# Engineering a nanobody against a PilZ domain protein

The target is a bacterial PilZ domain-containing protein, and the sequence used here may represent only one of its domains.

Target sequence: MASESADIDRRGQKRYIMREGTYAFLRPPSNKIGQIIDISMSGLAFCYFSTNGASRDAQGLDLLVEEGLCLENIPYTTVNDFVLPNEQPFSQITMRRRCIKFGPLSVKHKQHLQQLIERYGCEA

Starting nanobody (VHH) sequence: QVQLVESGGGLVQAGGSLRLSCAASGYTFRGFLVGWFRQAPGKEREGVAAMFTSIEFSLYADSVKGRFTISRDKGKNTVYLQMDSLKPEDTATYYCAAFNARHIPGGRFHWGQGTQVTVSS

Structure prediction before any mutation:
Amino acid sequence: MASESADIDRRGQKRYIMREGTYAFLRPPSNKIGQIIDISMSGLAFCYFSTNGASRDAQGLDLLVEEGLCLENIPYTTVNDFVLPNEQPFSQITMRRRCIKFGPLSVKHKQHLQQLIERYGCEA
Amino acid sequence: QVQLVESGGGLVQAGGSLRLSCAASGYTFRGFLVGWFRQAPGKEREGVAAMFTSIEFSLYADSVKGRFTISRDKGKNTVYLQMDSLKPEDTATYYCAAFNARHIPGGRFHWGQGTQVTVSS
Repeated sequence: MASESADIDRRGQKRYIMREGTYAFLRPPSNKIGQIIDISMSGLAFCYFSTNGASRDAQGLDLLVEEGLCLENIPYTTVNDFVLPNEQPFSQITMRRRCIKFGPLSVKHKQHLQQLIERYGCEA
Repeated sequence: QVQLVESGGGLVQAGGSLRLSCAASGYTFRGFLVGWFRQAPGKEREGVAAMFTSIEFSLYADSVKGRFTISRDKGKNTVYLQMDSLKPEDTATYYCAAFNARHIPGGRFHWGQGTQVTVSS
């Protein structure tokens, strides 16, 4: 995908490469956290490490930045989750990439998500 | 790039405490996910605790919750693992590891050499 021009997800939303300092947290019982790679108004991808295969889904996810919690308890579904190549220093410790689609967002979620993208996003 | 050196391991009686240190060099530790992992003889390496160096967020394996605390020194490139109420089951080689998602095309964890923790009954 081109890094400069806008990248459109399958729902017609512009996709942004996220600057360092943004994280996605899968709420309990999963308790996995990772760095956000890219985001749109309809979903995101993030990378996390695991010792026991793909993480289970949670009821919601949180987005965090250096200044603290940015959005909390966003509904989502997982679209894809796979092991990244070149992450095999020891058995069963893997880096995984998870792609998620947001469920219905509240007005507050949409506003905060837009602000997050404006502050940390770069057009793809 | 980033080099990690663990210290603070040793022999301790059950119920005792140890504090492990993971010192980083390479001046790029900010923005990393840093974790402690352990491997007992004959077992797979498992995650113990992790934190991000740029936000206040820490995670623990269920087996160590309430007994272990991960923390960092904001003025230094150092992450700590305080281990209290140690049990013989905690005996393992403990490794510090650091990861930054911006290195994903290379896909590397940065690992230390490990420090031995032995808990006698």

The binding site spans the target's strands around Tyr23, Ile33, Gln35 and Phe49, together with loops that carry Glu20, Glu66 and Phe90. Residues are numbered sequentially along each chain, without an antibody numbering scheme. Every structure and binding outcome described here is computed, not measured.

Each step introduces mutations into the current lead, the best nanobody so far, and compares the variant with it. The starting design is the first lead.

## Step 1: R102Q

Replacing Arg102 in CDR3 with glutamine leaves the ranking essentially unchanged. The arginine hydrogen-bonds to the backbone of target Met18. Glutamine keeps that bond, adds one to the backbone of target Ile36 and rests against target Glu20. A neutral amide thus seems to serve as well as a positive charge. The starting design remains the lead.

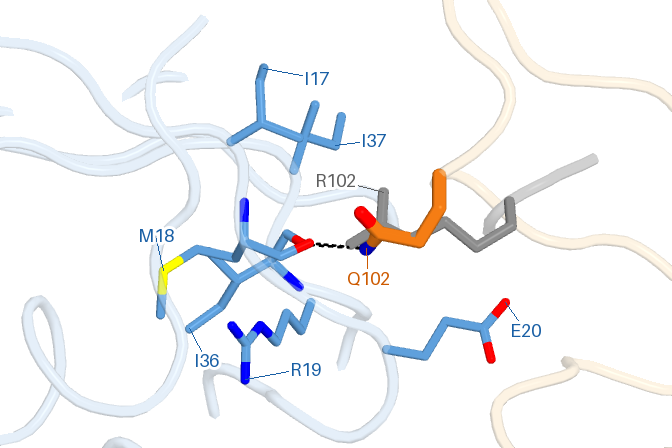
R102Q near Met18, Glu20 and Ile36, with the old side chain in gray, the new one in orange and target residues in blue. Here and below, any dashes link polar atoms that lie close in one sampled model; the text goes by what most predictions agree on, which may be fewer bonds.

## Step 2: F52V and R102Q

Together, F52V and R102Q are predicted to boost binding greatly. In CDR2, Phe52 lies against target Tyr23 and Ile33, whereas the smaller valine meets only Tyr23. Gln102 contacts target Arg19 and bonds to the Ile36 backbone, and the binder's framework Trp111 gains a contact with target Gln88.

Since R102Q alone made little difference, F52V probably drives the gain, perhaps because removing a bulky ring lets the surfaces settle together. Both mutations are carried forward.

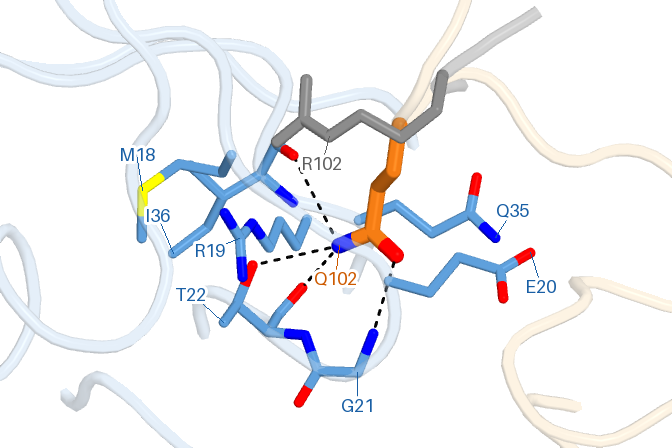
R102Q beside target Met18, Arg19 and Ile36, with the old binder laid onto the new pose.

## Step 3: V52M

The V52M variant ranks lower than the current lead. Methionine keeps valine's contact with target Tyr23 and extends to Ile33 and Gly34. Like phenylalanine, it touches more of the target yet fares worse, which suggests that this position suits a compact side chain. Valine stays.

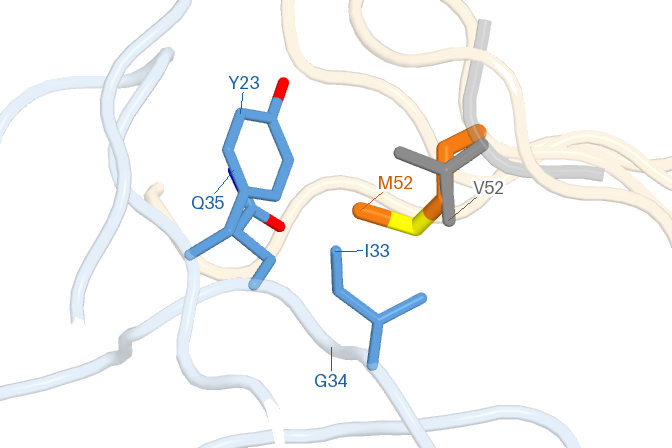
V52M beside target Tyr23, Ile33 and Gly34.

## Step 4: A101G and F109D

Combining A101G and F109D in CDR3 is predicted to diminish binding sharply. In the lead, the Ala101 backbone bonds to target Gln35, and Phe109 sits against target Phe49, Phe90 and Met95. The variant cannot be placed reliably on the target. Glycine may loosen the loop, and aspartate would bring charge into a nonpolar patch, but their effects cannot be separated. Neither is kept.

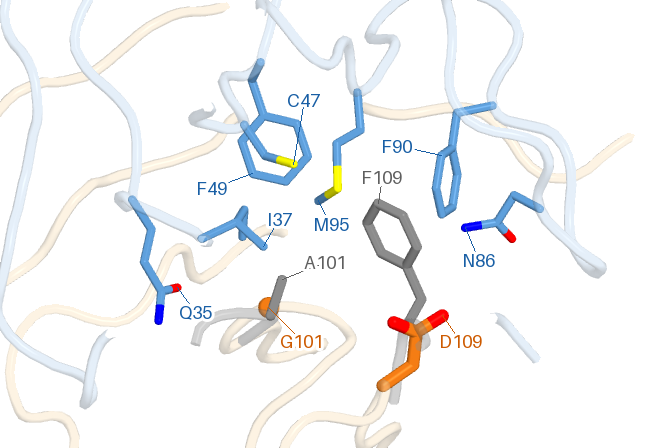
F109D and A101G with target Gln35, Phe49, Phe90 and Met95.

## Step 5: F57G and F109L

With F57G and F109L, the nanobody is predicted to bind far more weakly. Phe57 in CDR2 covers target Asn31 and Ile33, while glycine makes no lasting contact. Leu109 still reaches target Phe49 and Met95, but not Phe90. The binder's framework Phe37 and Arg45 also lose Phe90, and Arg45 loses its backbone bond to target Ser91. Removing either aromatic ring could account for the drop, and the lead retains both.

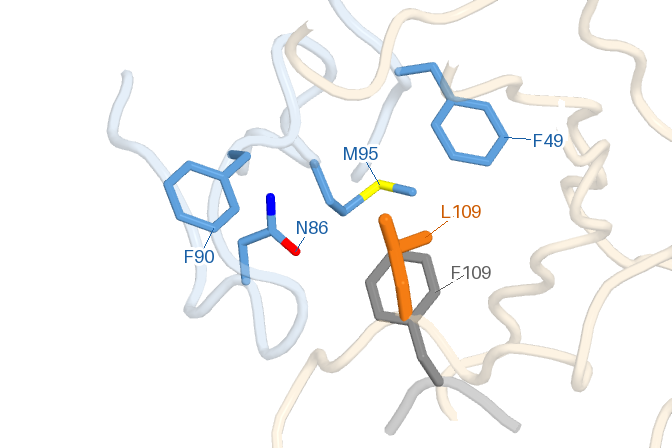
F109L among target Phe49, Phe90 and Met95.

## Step 6: S54Y and L59M

The CDR2 pair S54Y and L59M ranks about level with the current lead. Ser54 hydrogen-bonds to target Tyr23 and touches Glu66, and tyrosine keeps only the Glu66 contact. Met59 preserves leucine's contacts with target Phe49 and Ile93 and adds Ser50 and Thr51. The changes may offset each other, or both may matter little. The lead is unchanged.

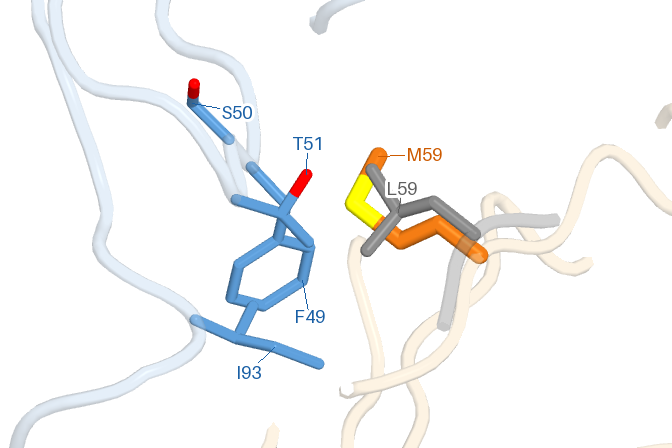
L59M beside target Phe49, Ser50, Thr51 and Ile93.

## Step 7: G31D

G31D in CDR1 ranks far lower. The lead's Gly31 bonds through its backbone to target Gln35, but the aspartate variant has no dependable docked position. A carboxylate here may be repelled by nearby acidic target residues such as Glu20, or may be costly to strip of water. Glycine is retained.

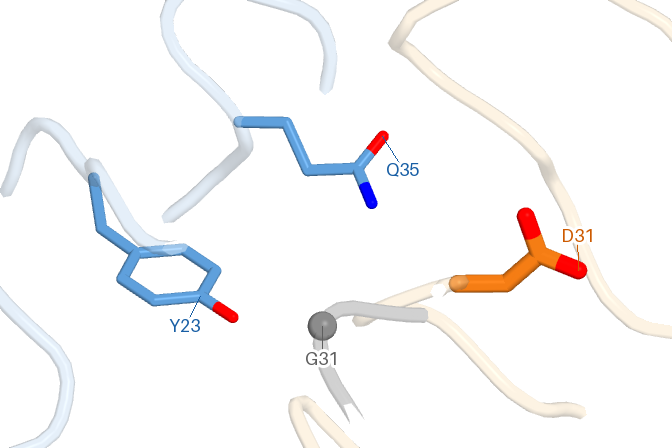
G31D near target Tyr23 and Gln35, with the variant laid onto the earlier design's pose.

## Step 8: G35R and F57Q

Introducing G35R and F57Q is predicted to diminish binding severely. The binder's Gly35, in CDR1, only grazes target Phe49, and its Phe57 lies over target Asn31 and Ile33. The model offers no trustworthy arrangement for the variant. A long, charged arginine may not fit beside Phe49, and glutamine lacks the broad nonpolar face of a ring. Either could be responsible, and both are discarded.

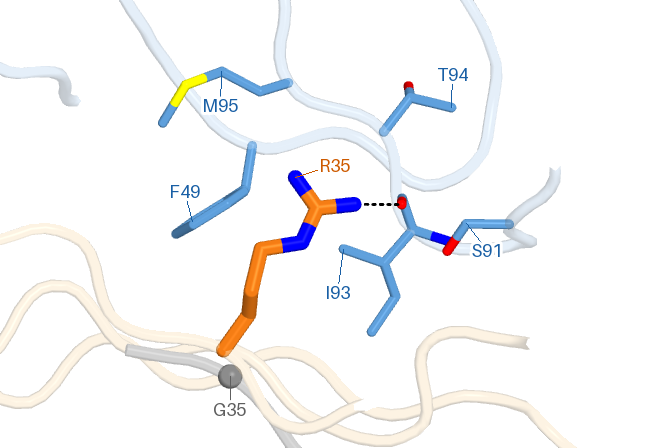
G35R near target Phe49, Ile93 and Met95.

## Step 9: S54G and R108I

A variant carrying S54G and R108I ranks much lower than the current lead. Gly54 gives up serine's hydrogen bond to target Tyr23 and only brushes Tyr23 and Glu66. In CDR3, position 108 trades a marginal contact with target Glu87 for one with Asn86. Elsewhere, the binder's Phe37 and Arg45 lose target Phe90, and Arg45 also loses Gln88.

Step 6 removed the same hydrogen bond with no net cost, so its loss alone is an unlikely explanation. The local contacts do not show which mutation unsettles the framework, and neither is kept.

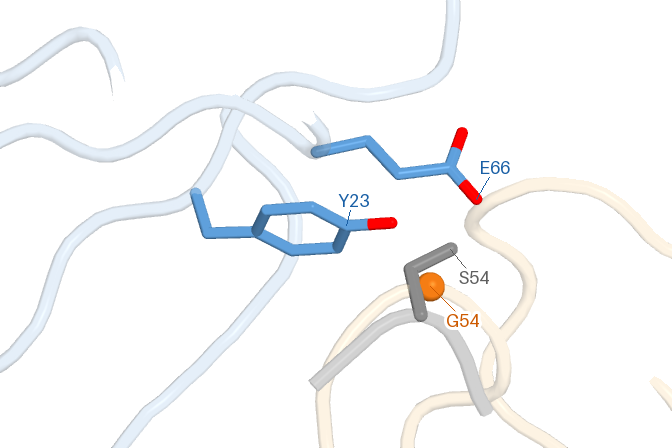
S54G beside target Tyr23 and Glu66.

## Step 10: Q102R and F109T

Restoring arginine with Q102R while adding F109T is predicted to diminish binding. Arg102 replaces glutamine's contacts at target Arg19 and Ile36 with bonds to the Met18 and Ile37 backbones and a contact with Glu20. Thr109 keeps target Phe49 but loses Phe90 and Met95. The whole nanobody shifts, moving its Phe37 from target Phe90 to Phe49, Thr51 and Ile93.

Arginine and glutamine were comparable in step 1, so the loss of the ring at 109 is the likelier cause, although it is not tested alone. The lead stands.

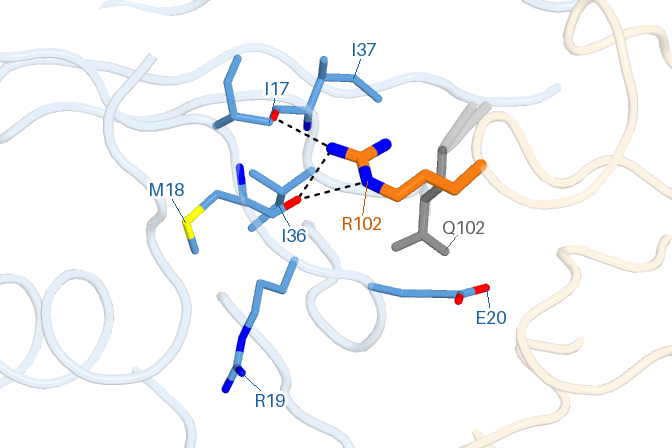
Q102R near target Met18, Glu20 and Ile37, with the old binder laid onto the new pose.

## Step 11: L33Q and I55L

The nanobody with L33Q and I55L is predicted to bind more tightly. In CDR1, glutamine preserves leucine's contacts with target Phe49 and Met95, adds Gly34 and hydrogen-bonds to the Cys47 backbone. In CDR2, Leu55 keeps isoleucine's contact with target Ile33 and also reaches Tyr23.

A polar group can suit a nonpolar neighborhood when it finds a bonding partner, and leucine's different branching may fit the target better. The gain belongs to the pair, and this variant becomes the current lead.

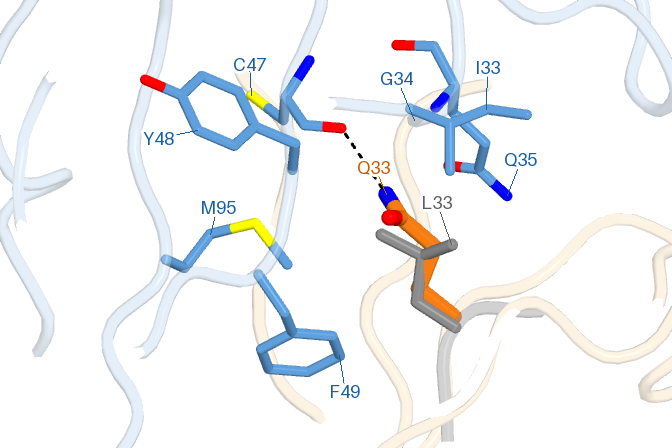
L33Q beside target Gly34, Cys47, Phe49 and Met95.

## Step 12: G31N and E56G

G31N with E56G has little effect on predicted binding. The binder's Asn31 keeps glycine's backbone bond to target Gln35, and also touches and hydrogen-bonds to target Glu20. Position 56 in CDR2 makes no persistent contact as either glutamate or glycine. The extra bond brings no evident benefit, and the lead is unchanged.

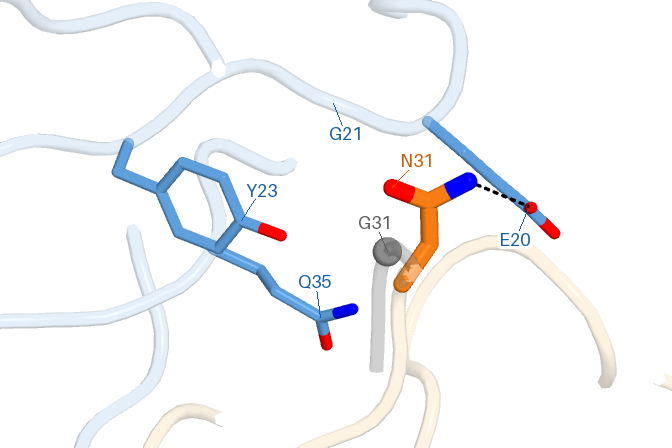
G31N near target Glu20 and Gln35.

## Step 13: G31N

On its own, G31N also ranks alongside the current lead. The backbone bond to target Gln35 persists, and asparagine touches target Glu20, this time without a hydrogen bond. Asparagine and aspartate are nearly the same size, so the drop in step 7, though seen in an earlier lead, probably reflects charge more than bulk. Glycine stays.

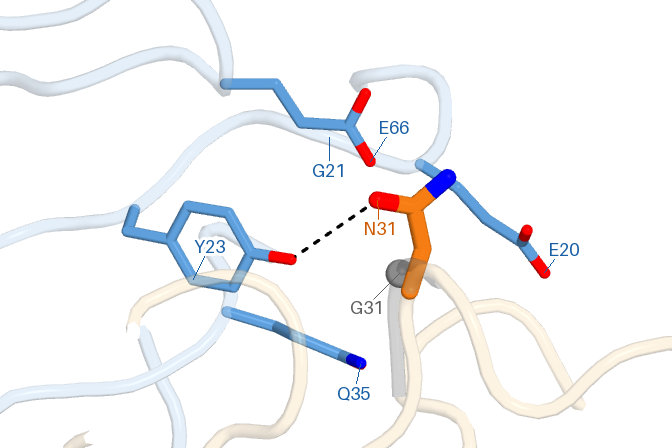
G31N with target Glu20, Tyr23 and Gln35.

## Step 14: S54L

S54L is predicted to boost binding. Leucine gives up serine's hydrogen bond to target Tyr23 and its contact with Glu66, and instead nestles against Tyr23 and Leu64. This nonpolar surface plausibly suits leucine better than serine, glycine or tyrosine, although the last two were tried only alongside other mutations.

The interface also adjusts elsewhere. The binder's Gln33 now bonds to the backbone and side chain of target Gln35, while its Gly31 lets go of that residue. Binder Ala50 gains target Ile93 as Leu59 loses it, and Leu55 leaves Tyr23. S54L joins the current lead.

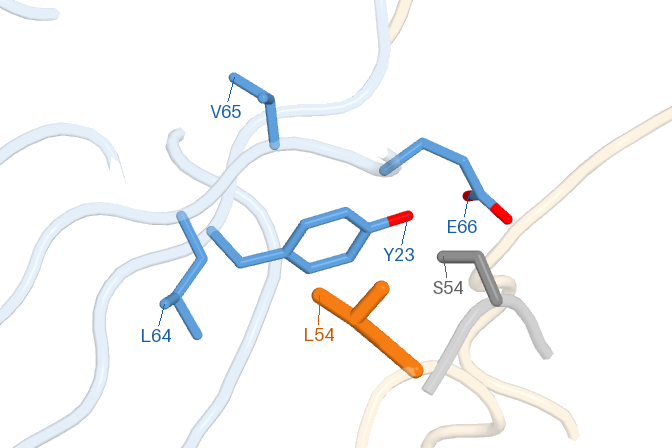
S54L beside target Tyr23, Leu64 and Glu66.

## Step 15: R30S

Predicted binding is about the same after R30S in CDR1. Serine keeps the backbone bond to target Tyr23 but loses arginine's contact with Glu66, and the binder's Phe57 slips off target Phe25. Although Arg30 formed a salt bridge with Glu66 in the starting design, its side chain appears to contribute little in this lead. The mutation is not adopted.

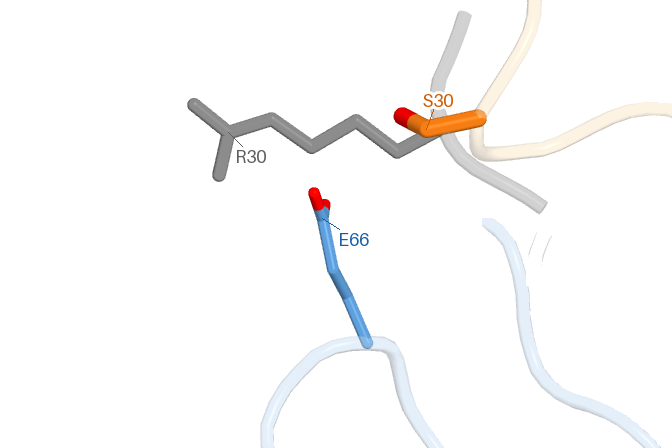
R30S near target Glu66.

## Step 16: G31N and S58T

Pairing G31N with S58T leaves the ranking much as it was. Position 31 now bonds through its backbone to target Tyr23, whether it is glycine or asparagine. Neither serine nor threonine at 58, in CDR2, holds a stable contact. The binder's Phe32 and Glu44 gain bonds to target Tyr23 and Ser91 respectively, while its Leu54 and Phe57 lose target Leu64 and Phe25. These changes may balance out, and the lead is retained.

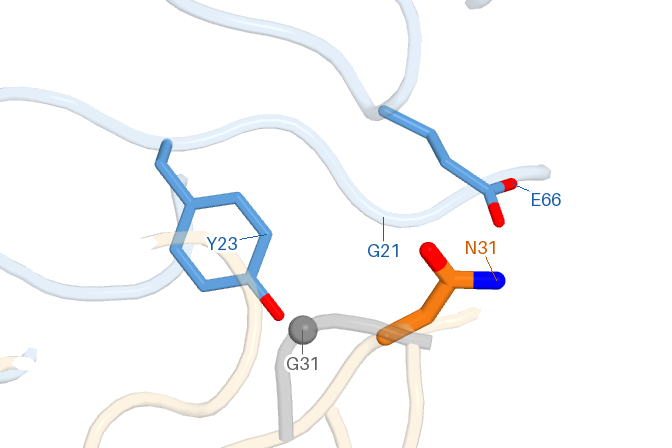
G31N near target Gly21, Tyr23 and Glu66.

## The resulting design

The best design is the lead from step 14, which carries L33Q, F52V, S54L, I55L and R102Q. It ranks far higher than the starting nanobody, and its interface is predicted with confidence.

Final sequence: QVQLVESGGGLVQAGGSLRLSCAASGYTFRGFQVGWFRQAPGKEREGVAAMVTLLEFSLYADSVKGRFTISRDKGKNTVYLQMDSLKPEDTATYYCAAFNAQHIPGGRFHWGQGTQVTVSS

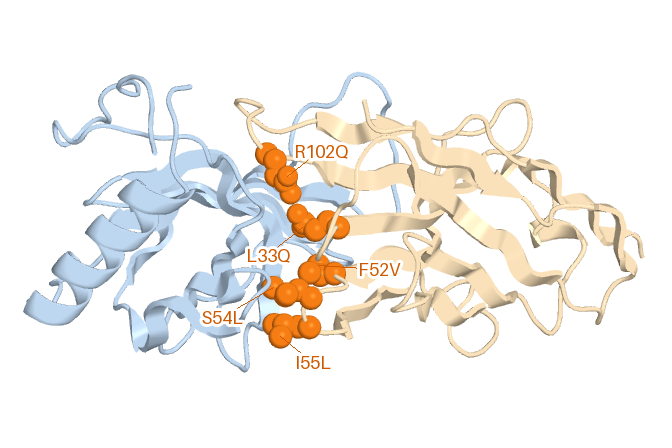
The whole final complex, with the target in pale blue, the binder in pale orange and side chains that differ from the start as orange spheres.

## What this target wants from a binder

The predictions favor well-fitted nonpolar side chains over two target patches. Against target Tyr23, Phe25, Ile33 and Leu64, they favor a compact valine at binder position 52 and leucine at 54, alongside Leu55 and Phe57. Against target Phe49, Phe90 and Met95, they favor keeping the binder's Phe109, with framework Phe37, Arg45 and Trp111 also gathered around Phe90. Every variant lacking Phe57 or Phe109 ranks lower, though each carries a second mutation.

Between the patches, the favored design uses Gln33 to bond with target Gln35 and the Cys47 backbone, while the backbones of binder Phe99 and Ala101 also engage Gln35. Binder positions 30, 56, 58 and 102 appear tolerant of the substitutions tried, and 31 accepts glycine or asparagine.

The predictions argue against aspartate at binder position 31 and larger side chains at 52. On the less certain evidence of paired mutations, they also discourage arginine at 35, glycine at 54 or 101, and isoleucine at 108. Added contacts alone are a poor guide here, and the predictions favor side chains whose size and polarity match the surface they meet.